The target is glutamine-binding lipoprotein GlnH from Actinomycetes: MARDIFGVPSHVEYRILSAAERVTALQKSQVDIVVKTMSITCERRKLVNFSTVYLDANQRILAPRDSPITKVSDLSGKRVCVARGTTSLRRIREIAPPPVIVSVVNWADCLVALQQREIDAVSTDDTILAGLVEEDPYLHIVGPDMADQPYGVGINLDNTGLVRFVNGTLERIRNDGTWNTLYRKWLTVLGPAPAPPTPRYVD

The starting antibody Fv, numbered sequentially along its heavy (H:) and light (L:) chains, is: VH: QVQLQQPGAELVKPGASVKLSCKASGYDFTELDMHWVKQRPGRGLEWIGRIYPGSGVTAYNEKFKSKATLTVDKPSSTAYMALSSLTSADSAVYYCARIDDTYYPAFDYWGQGTTLTVSS VL: QAVVTQESALTTSPGETVTLTCRSSTGADARRLLPNWVQEKPDHLFTGLIGGTTNRVPGVPARFSGSLIGDKAALTITGGQTEDEAIYFCALFLNSDWVFGGGTKLTVL

Predicted starting complex, target first:
């Protein structure tokens, strides 16, 4: 969970947004930035600005350790939970034969449904699944990378100065060891820390 | 105002094929699965299959795999079910129904059904 | 093949509470089967009521509630009304298929 990547406790007001609310809140200037696991896509770039990539995530599968589910094809005909307003939902709808989808506002509700055995698996970004595994170690992340999820900081289209400021902050974090420290603190369930993502500036 | 519009009736001869339509309005047709259900008196409801209009991916009840073919036309927001090699056992009311999976999946909106009569 | 079993008919009166049940012939816990409740009124008028165990479709009156009774899915109508006279179908997700029950004819006298 990289929601506190920038760790600026003063002068910051936090708002809780659903995945579906992120773009509209930026467009209407209800928030200045969105850090919440927001994948950069061509569709979203038409609506908001993005920083450089700060984390390369990939979509995977979460299931109980005793589950026979280990690969994408095992999801066919199963009950799969995803969060609305995410790229993960589109990918799951395309599995053939398709799973039955349960879509939720917050992916934490997928954890509850999985624990209550109302669904068979959760599929979303491995970074999000890592947080769920920390909450319930009986679960594990399985299957291959299913869809690339490059995260960027979302910023209002009209505020290009803030884009440059955020990119400068990300560059400092990559270069001073902070990126590696945060990864090791929060994401080690995914394996050893990789190199920080190389900056890719988008117009 | 979600609406699923189906023709009221179809009359066809044994051995022929028919293509039943379901025109959706009031929501983004490409976002949600469309399901098809058969109703005969005394036999209740039988699930035929589903199609995701966004990609065209289908799943079928095994009983209907050789009978039914599901397709969509995205520009017209219309789902289709083709039934082949019709017999009197295919005489029934056929419904399209949407599943809303905004939380747990629910068959929330249904068409009024097409009454198919297979008669010589 | 798995079948879904419902009461064939129930009778109630306006203002009374009635509960319909739905189970799989396999004995599987309905919690795991994504239960659905659908109402059929005359002239093939179908309306979804409940998806999952408890989740009411938006716009469905609050007198309709979903629950579990043991391994069965249940639909309760609290304070039934004359317009609630209908056939109520349950569907369960079994072996990658949706399976409908035979329907419960509810008479409101």
């Amino acid at each position: 969970m990289a929601r506190d990547i920038f760790g600026v406790p003063s002068h910051v007001e936090y708002r809780i947004l659903s995945a579906a609310e992120r773009v509209t809140a930026l467009q209407k200037s209800q928030v200045d930035i969105v850090v919440k696991t927001m994948s950069i896509t061509c569709e979203r770039r038409k609506l908001v600005n993005f920083s450089t990539v700060y984390l390369d995530a990939n979509q995977r599968i979460l299931a109980p350790r005793d589950s026979p589910i280990t690969k994408v094809s095992d999801l066919s005909g199963k009950r799969v939970c995803v969060a609305r307003g995410t790229t993960s939902l589109r990918r799951i709808r395309e599995i053939a034969p398709p799973p039955v989808i349960v879509s939720v506002v917050n992916w934490a509700d997928c954890l509850v449904a999985l624990q209550q055995r109302e669904i068979d698996a959760v599929s979303t970004d491995d970074t999000i699944l890592a947080g769920l595994v920390e909450e319930d170690p009986y679960l594990h992340i399985v299957g291959p990378d299913m869809a690339d999820q490059p995260y960027g900081v979302g910023i209002n289209l009209d505020n290009t100065g803030l884009v440059r400021f955020v990119n400068g902050t990300l560059e400092r974090i990559r270069n001073d060891g902070t990126w590696n420290t945060l990864y090791r603190k929060w994401l080690t369930v995914l394996g050893p820390a990789p190199a920080p993502p190389t900056p890719r500036y988008v117009d | 105002q979600v609406q699923l519009q189906q023709p009221g009736a179809e009359l066809v001869k044994p051995g022929a094929s028919v293509k039943l339509s379901c025109k959706a309005s009031g929501y983004d047709f490409t976002e949600l699965d469309m399901h098809w259900v058969k109703q005969r008196p005394g036999r209740g409801l039988e699930w035929i299959g589903r199609i995701y209009p966004g990609s065209g991916v289908t799943a079928y009840n095994e009983k209907f795999k050789s009978k039914a073919t599901l397709t969509v036309d995205k520009p017209s927001s219309t789902a289709y079910m083709a039934l082949s090699s019709l017999t009197s056992a295919d005489s029934a009311v056929y419904y399209c129904a949407r599943i809303d999976d905004t939380y747990y999946p629910a068959f929330d909106y249904w068409g009024q059904g097409t009454t198919l009569t297979v008669s010589s | 093949q798995a079948v879904v079993t419902q009461e064939s008919a129930l009778t109630t009166s306006p203002g009374e509470t009635v509960t319909l049940t739905c189970r799989s012939s396999t004995g599987a816990d309905a919690r795991r089967l994504l239960p659905n409740w659908v109402q059929e009124k005359p002239d093939h008028l179908f309306t979804g009521l409940i998806g999952g165990t408890t989740n009411r479709v938006p716009g469905v009156p609050a007198r309709f509630s979903g629950s579990l009774i043991g391994d069965k899915a249940a639909l309760t109508i609290t304070g039934g009304q004359t317009e609630d006279e209908a056939i109520y179908f349950c569907a369960l997700f079994l072996n990658s298929d949706w399976v409908f029950g035979g329907g419960t004819k509810l008479t409101v006298l």

All structures and changes in binding described here are computational predictions, not measurements.

## Candidate 1

The starting design, the first reference, receives arginine in place of both H:Ser55 and H:Tyr104. The serine grazes Arg93 and Glu94 (unprefixed residues are the target's), while the tyrosine, in CDR-H3, packs against Val102 and Glu118 and hydrogen-bonds to the latter. The result is a large predicted loss, with no reliable pose. Added positive charge may be unwelcome on this arginine-rich surface, though neither mutation is tested alone.

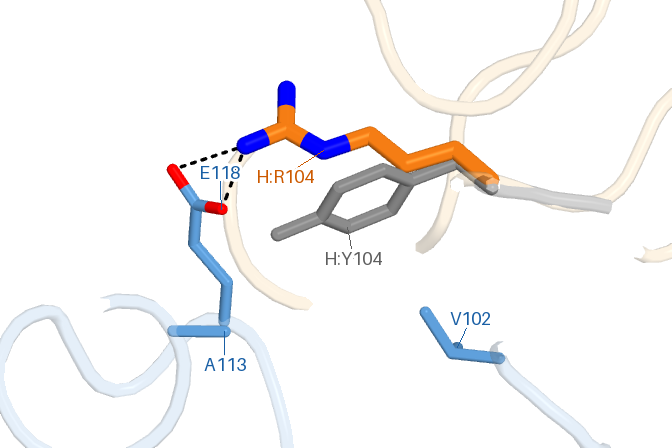
Arginine (orange) in place of H:Tyr104 (gray), with target residues Val102, Ala113 and Glu118 in blue. Dashes in these pictures mark polar contacts in a single prediction; the description keeps to bonds found in a majority of the models.

## Candidate 2

Aspartate goes in place of H:Ser55 and tyrosine in place of H:Asp101. The original aspartate, in CDR-H3, forms a salt bridge with Arg93, rests against Ile101 and hydrogen-bonds to Ser103 through its backbone. A large loss is predicted, and the complex cannot be placed with confidence. The ring may be too bulky here, or the new aspartate may repel Glu94.

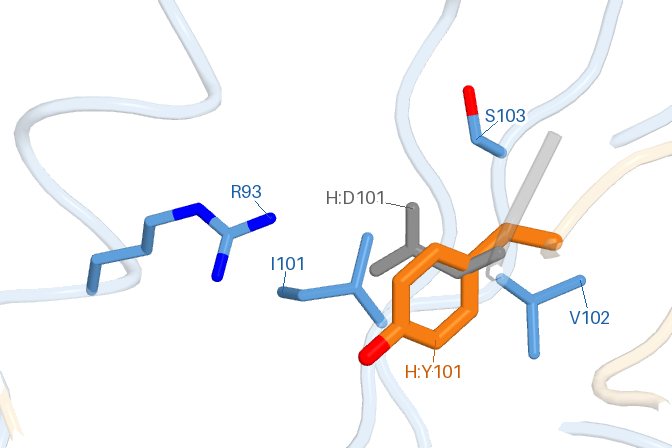
Tyrosine in place of H:Asp101, with Arg93, Ile101 and Ser103.

## Candidate 3

This candidate has phenylalanine in place of H:Arg50 and methionine in place of L:Phe93. The CDR-H2 arginine lies against Pro98 and hydrogen-bonds to the backbone of Pro98 and Pro99; the CDR-L3 ring contacts Gly77 and Val100. Together the mutations bring a large predicted loss. Without a dependable pose, the effect of removing the hydrogen bonds cannot be separated from that of removing the light-chain ring.

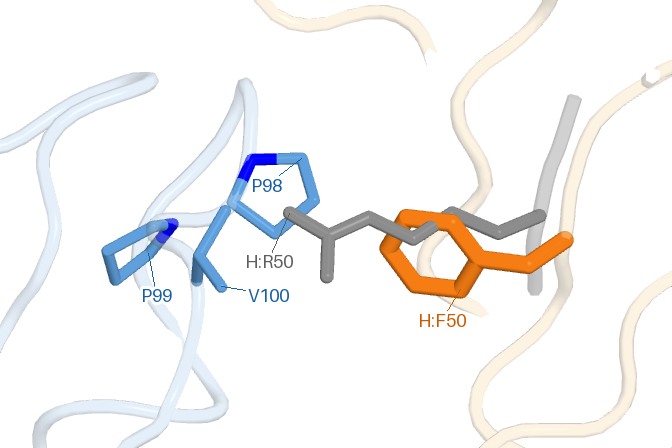
Phenylalanine in place of H:Arg50, with Pro98, Pro99 and Val100.

## Candidate 4

Glutamate is put in place of H:Ala106, which has no lasting target contact, and glycine in place of L:Arg32. That CDR-L1 arginine bonds to Arg79 through its backbone and lies against the like-charged Arg117. The pair gives a predicted gain and becomes the reference.

Glycine keeps the backbone bond, and the glutamate makes no steady contact. L:Phe93 now reaches Arg79 and L:Ser96 bonds to the Gly77 backbone, while H:Tyr104 loses its packing on Glu118 and H:Pro105 its packing on Val100. Relief of charge repulsion is a plausible cause, to which both mutations could contribute.

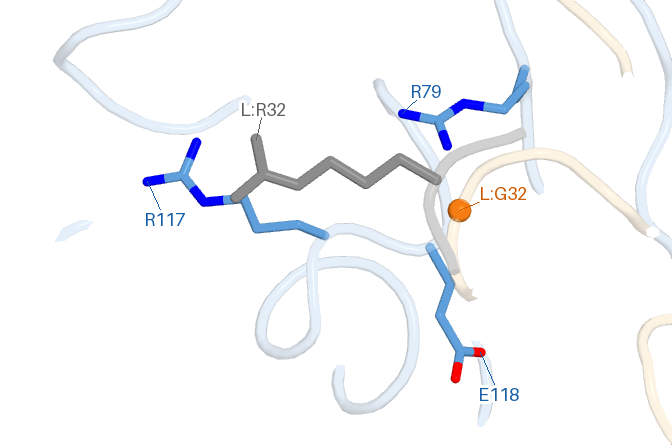
Glycine in place of L:Arg32, with Arg79, Arg117 and Glu118.

## Candidate 5

The mutations are histidine in place of H:Tyr103, whose backbone pairs with that of Ser103, and glutamine in place of L:Phe93, which covers Gly77, Arg79 and Val100. The predicted loss is large, and no credible pose emerges. Both candidates lacking L:Phe93 fare badly, suggesting that this patch favors an aromatic ring, although each carries a second mutation.

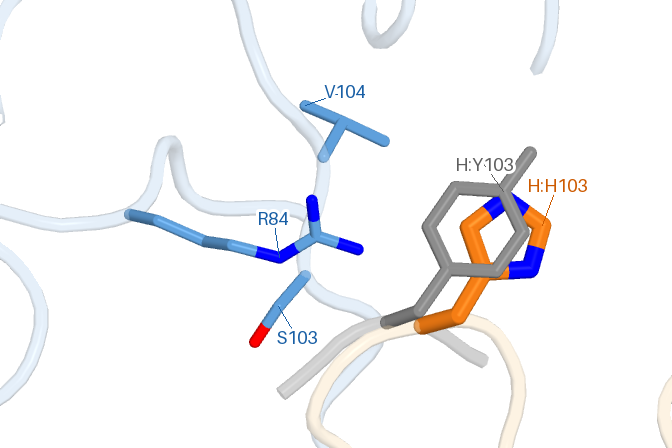
Histidine in place of H:Tyr103, with Arg84, Ser103 and Val104.

## Candidate 6

Here glycine stands in place of H:Val57 and valine in place of H:Tyr103. The original valine, in CDR-H2, sits against Glu94, Ala96 and Pro98, where a target helix gives way to a loop; the tyrosine's backbone bonds to Ser103. This combination produces a large predicted loss.

The Ser103 bond survives, but glycine only brushes Pro98. H:Tyr104 also loses its hydrogen bond to Glu118, which forms a salt bridge with L:Arg31 instead. Lost nonpolar packing at H:57 probably contributes.

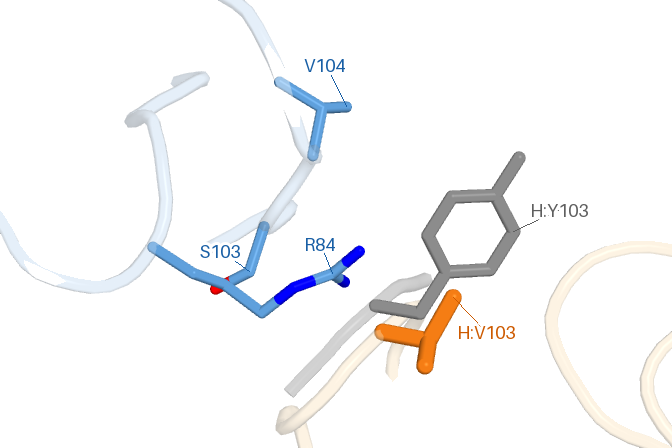
Valine in place of H:Tyr103, with Arg84, Ser103 and Val104.

## Candidate 7

Alanine in place of H:Val57 is combined with glutamine in place of H:Tyr104. The valine contacts Glu94, Ala96 and Pro98; the tyrosine lies on Val102 and bonds to Glu118. A large predicted loss follows.

Alanine retains Ala96 and Pro98 but falls short of Glu94, and glutamine trades the tyrosine's contacts for a bond to the Ser103 backbone. The bond from H:Thr102 to Arg84 and the contact of L:Phe93 with Gly77 also disappear. Tyrosine may suit its site by offering both a nonpolar face and a hydroxyl, though the smaller H:57 could share the blame.

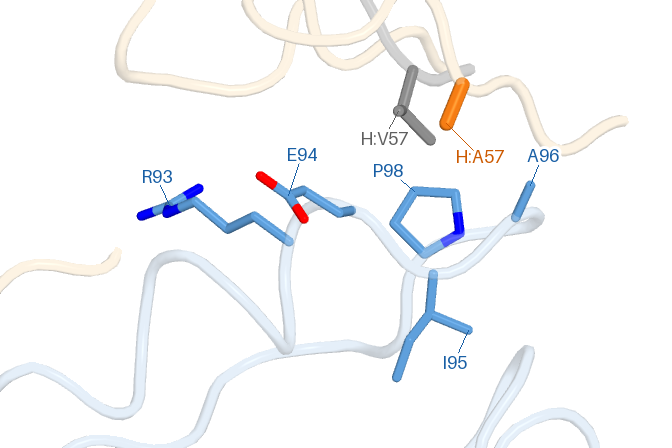
Alanine in place of H:Val57, with Glu94, Ala96 and Pro98.

## Candidate 8

Alanine is introduced in place of H:Ser55, which skims Arg93, and serine in place of H:Thr102, whose backbone bonds to Arg84. The outcome is a predicted gain, and both mutations are carried forward. Alanine lightly touches Glu94, and serine preserves the Arg84 bond. These nearly unchanged contacts do not explain the improvement.

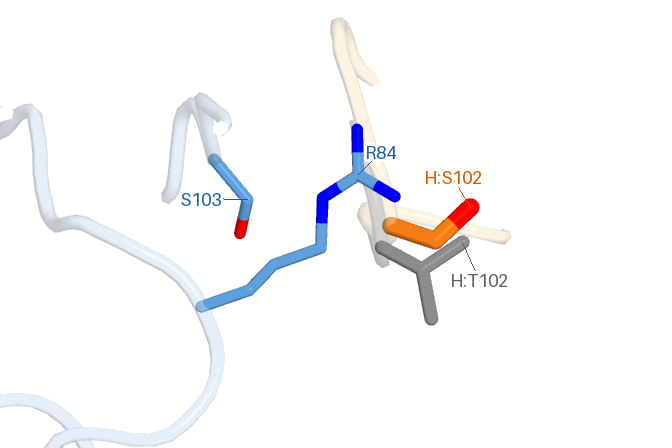
Serine in place of H:Thr102, with Arg84 and Ser103.

## Candidate 9

CDR-L1 takes threonine in place of L:Gly32 and glycine in place of L:Leu34. Both original residues engage Arg79 on a target strand, the glycine by a backbone hydrogen bond and the leucine by packing. The candidate shows a large predicted loss and has no trustworthy pose. Removing the leucine may leave Arg79 poorly supported, or the branched threonine may distort the loop.

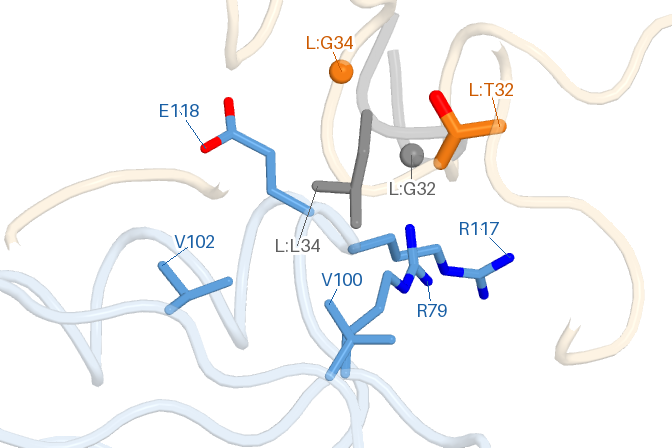
Threonine in place of L:Gly32 and glycine in place of L:Leu34, with Arg79, Val100 and Arg117.

## Candidate 10

Leucine in place of H:Val57 accompanies serine in place of H:Asp101. In the reference, the valine contacts Ala96 and Pro98, and the aspartate engages Arg93, Ile101 and Ser103. Predicted binding is essentially unchanged, so the reference stays.

Leucine adds a contact with Glu94, although H:Ala59 leaves Pro98. Serine keeps only the backbone bond to Ser103, but H:Asp33 takes over the Arg93 salt bridge and the H:Glu31 backbone also bonds to that arginine. Such compensation may explain why the H:101 charge can be spared here.

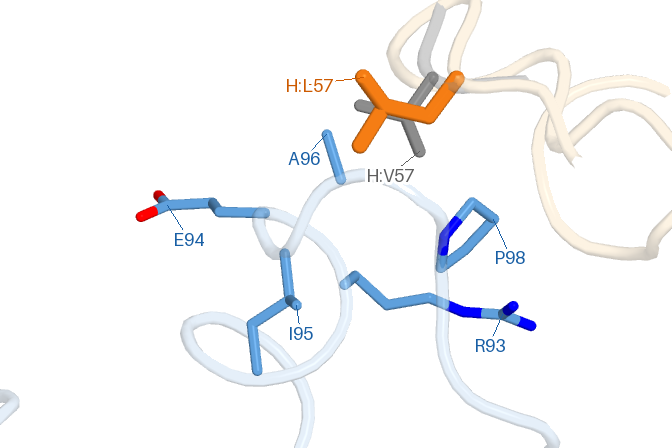
Leucine in place of H:Val57, with Glu94, Ala96 and Pro98.

## Candidate 11

CDR-H3 receives arginine in place of H:Tyr103, the backbone partner of Ser103, and phenylalanine in place of H:Pro105, which lightly touches the strand from Val100 to Val102. The prediction is a large loss, with the binding pose left uncertain. Proline restricts backbone motion, so a bulky replacement could reshape the loop or crowd the strand; the arginine's part is unresolved by this pair.

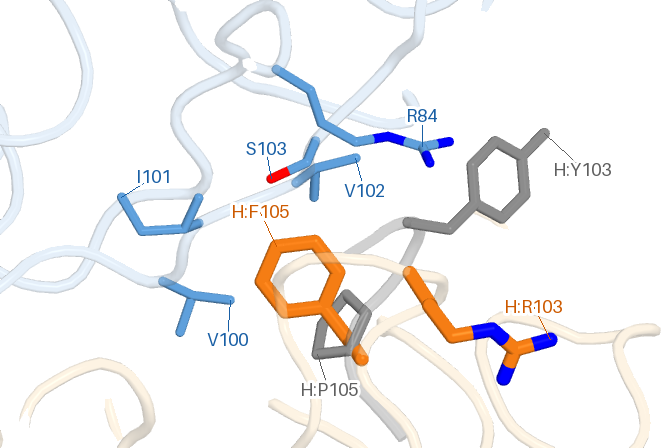
Arginine in place of H:Tyr103 and phenylalanine in place of H:Pro105, laid onto the reference pose near Arg84 and Val100 to Ser103.

## Candidate 12

Phenylalanine in place of H:Arg50 returns, now with valine in place of L:Asp29. The arginine packs against Pro98 and bonds to the Pro98 and Pro99 backbone, whereas the aspartate has no persistent target contact. A predicted gain makes this the new reference.

The ring gives up the hydrogen bonds but stays against Pro98, and the valine makes no steady contact. H:Asp33 gains a salt bridge with Arg93 and H:Ala55 settles against Glu94, while L:Phe93 loses Gly77. Aromatic rings pack well on proline, and removing the arginine may free H:Asp33, though a contribution from the valine cannot be excluded. The result also points to the loss of L:Phe93 as the likelier problem in candidate 3.

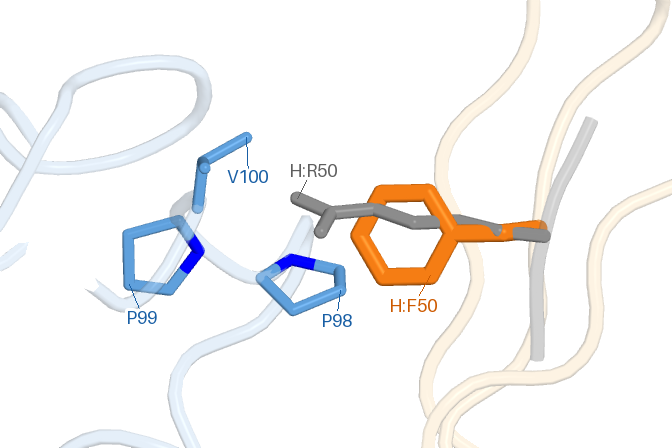
Phenylalanine in place of H:Arg50, with Pro98, Pro99 and Val100.

## Candidate 13

This pair puts phenylalanine in place of H:Tyr52, which lies against Arg93, and aspartate in place of L:Leu33, which grazes Arg79. No appreciable change is predicted, and neither is kept. Both contacts persist, and the H:Glu31 backbone gains a bond to Arg93. The ring at H:52 appears to matter more than its hydroxyl, and the aspartate forms no salt bridge.

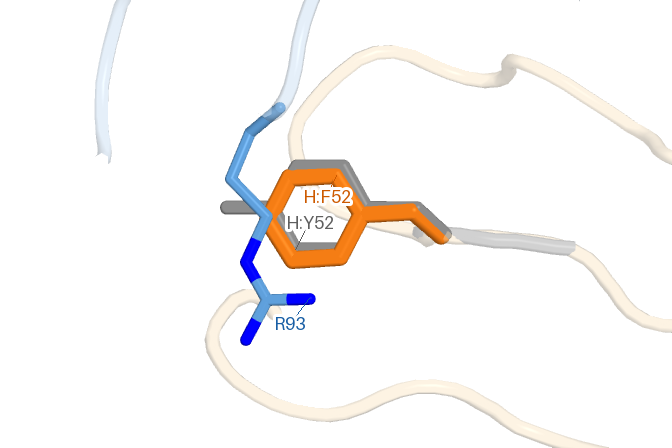
Phenylalanine in place of H:Tyr52, with Arg93.

## Candidate 14

Aspartate goes in place of H:Glu31, at the fringe of Arg93, and threonine returns in place of H:Ser102, whose backbone bonds to Arg84. The candidate is predicted to be level with the reference, which is retained. The contacts are the same as before. Since the Arg84 bond uses the binder's backbone, either small hydroxyl side chain seems to serve.

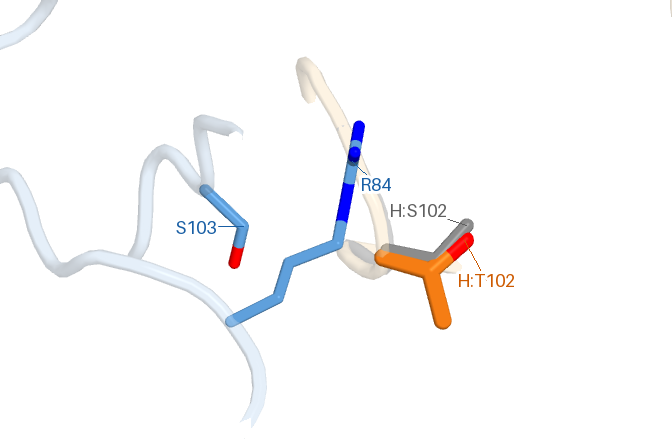
Threonine in place of H:Ser102, with Arg84 and Ser103.

## Candidate 15

The light chain takes lysine in place of L:Arg31, which rests against Glu118, and glycine in place of L:Leu33, which just reaches Arg79. The predicted effect is neutral, and the mutations are set aside. Lysine keeps the Glu118 contact, as suits another long, basic side chain. Glycine remains marginal to Arg79, suggesting that the L:33 side chain contributes little.

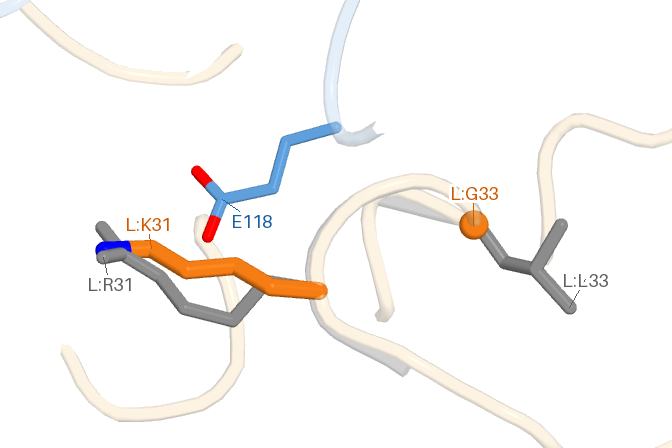
Lysine in place of L:Arg31 and glycine in place of L:Leu33, with Glu118.

## Candidate 16

Arginine in place of H:Tyr103 is paired with lysine in place of L:Arg31; the original residues contact the Ser103 backbone and Glu118, respectively. Neither a gain nor a loss is predicted, and the reference stands.

Both contacts remain, the H:Glu31 backbone bonds to Arg93, and H:Pro105 packs against Val102. A backbone-mediated contact plausibly leaves some freedom in the H:103 side chain. This makes replacement of H:Pro105 the more likely cause of the loss in candidate 11, although the backgrounds differ.

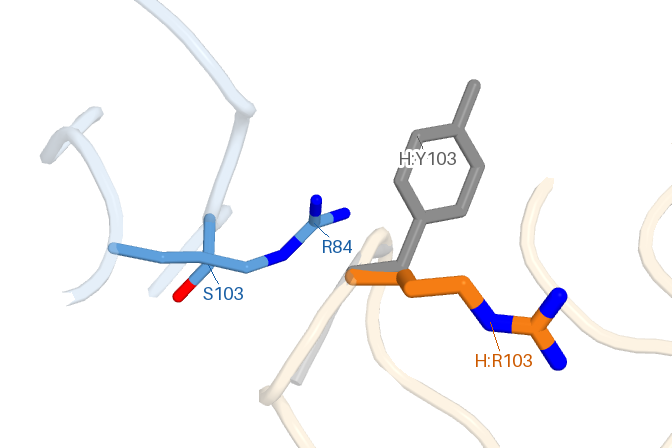
Arginine in place of H:Tyr103, with Arg84 and Ser103.

## The design and its target

The best design overall is candidate 12, with a large predicted gain over the start and an interface modelled with moderate confidence. It carries H:Phe50, H:Ala55, H:Ser102, H:Glu106, L:Val29 and L:Gly32.

Its sequence is: VH: QVQLQQPGAELVKPGASVKLSCKASGYDFTELDMHWVKQRPGRGLEWIGFIYPGAGVTAYNEKFKSKATLTVDKPSSTAYMALSSLTSADSAVYYCARIDDSYYPEFDYWGQGTTLTVSS VL: QAVVTQESALTTSPGETVTLTCRSSTGAVARGLLPNWVQEKPDHLFTGLIGGTTNRVPGVPARFSGSLIGDKAALTITGGQTEDEAIYFCALFLNSDWVFGGGTKLTVL

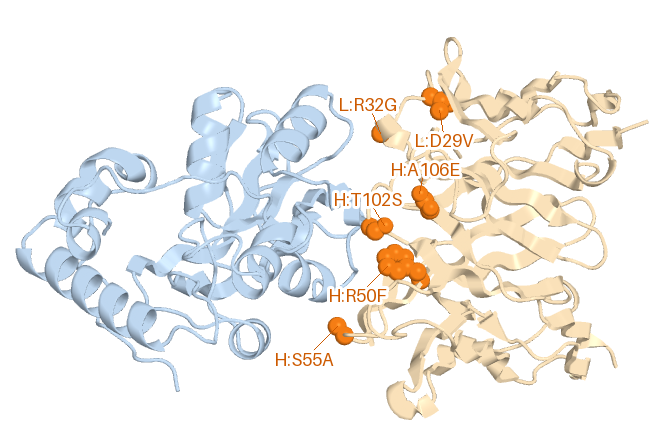
The complete final complex, with the target in pale blue, the binder in pale orange and the side chains that differ from the start as orange spheres.

Because every candidate carries two mutations, individual preferences remain inferences. The predictions favor an acidic partner for Arg93, from H:Asp33 or H:Asp101, with an aromatic ring alongside at H:52. Around Glu94, Ala96 and Pro98 they favor nonpolar packing from H:Phe50, H:Ala55, H:Ala59 and valine or leucine at H:57. The CDR-H3 backbone holds Arg84 and Ser103, allowing some side-chain variation at H:102 and H:103, while H:Tyr104 spans Val102 and Glu118. In the light chain, L:Phe93 covers Arg79 and Val100, L:Gly32 and L:Leu34 support Arg79, L:Ser96 bonds to Gly77, and arginine or lysine at L:31 meets Glu118.

The predictions argue against positive charge beside Arg117, shrinking H:Val57 or L:Leu34, placing bulky rings at H:101 or H:105, and giving up the aromatic side chains of H:Tyr104 and L:Phe93.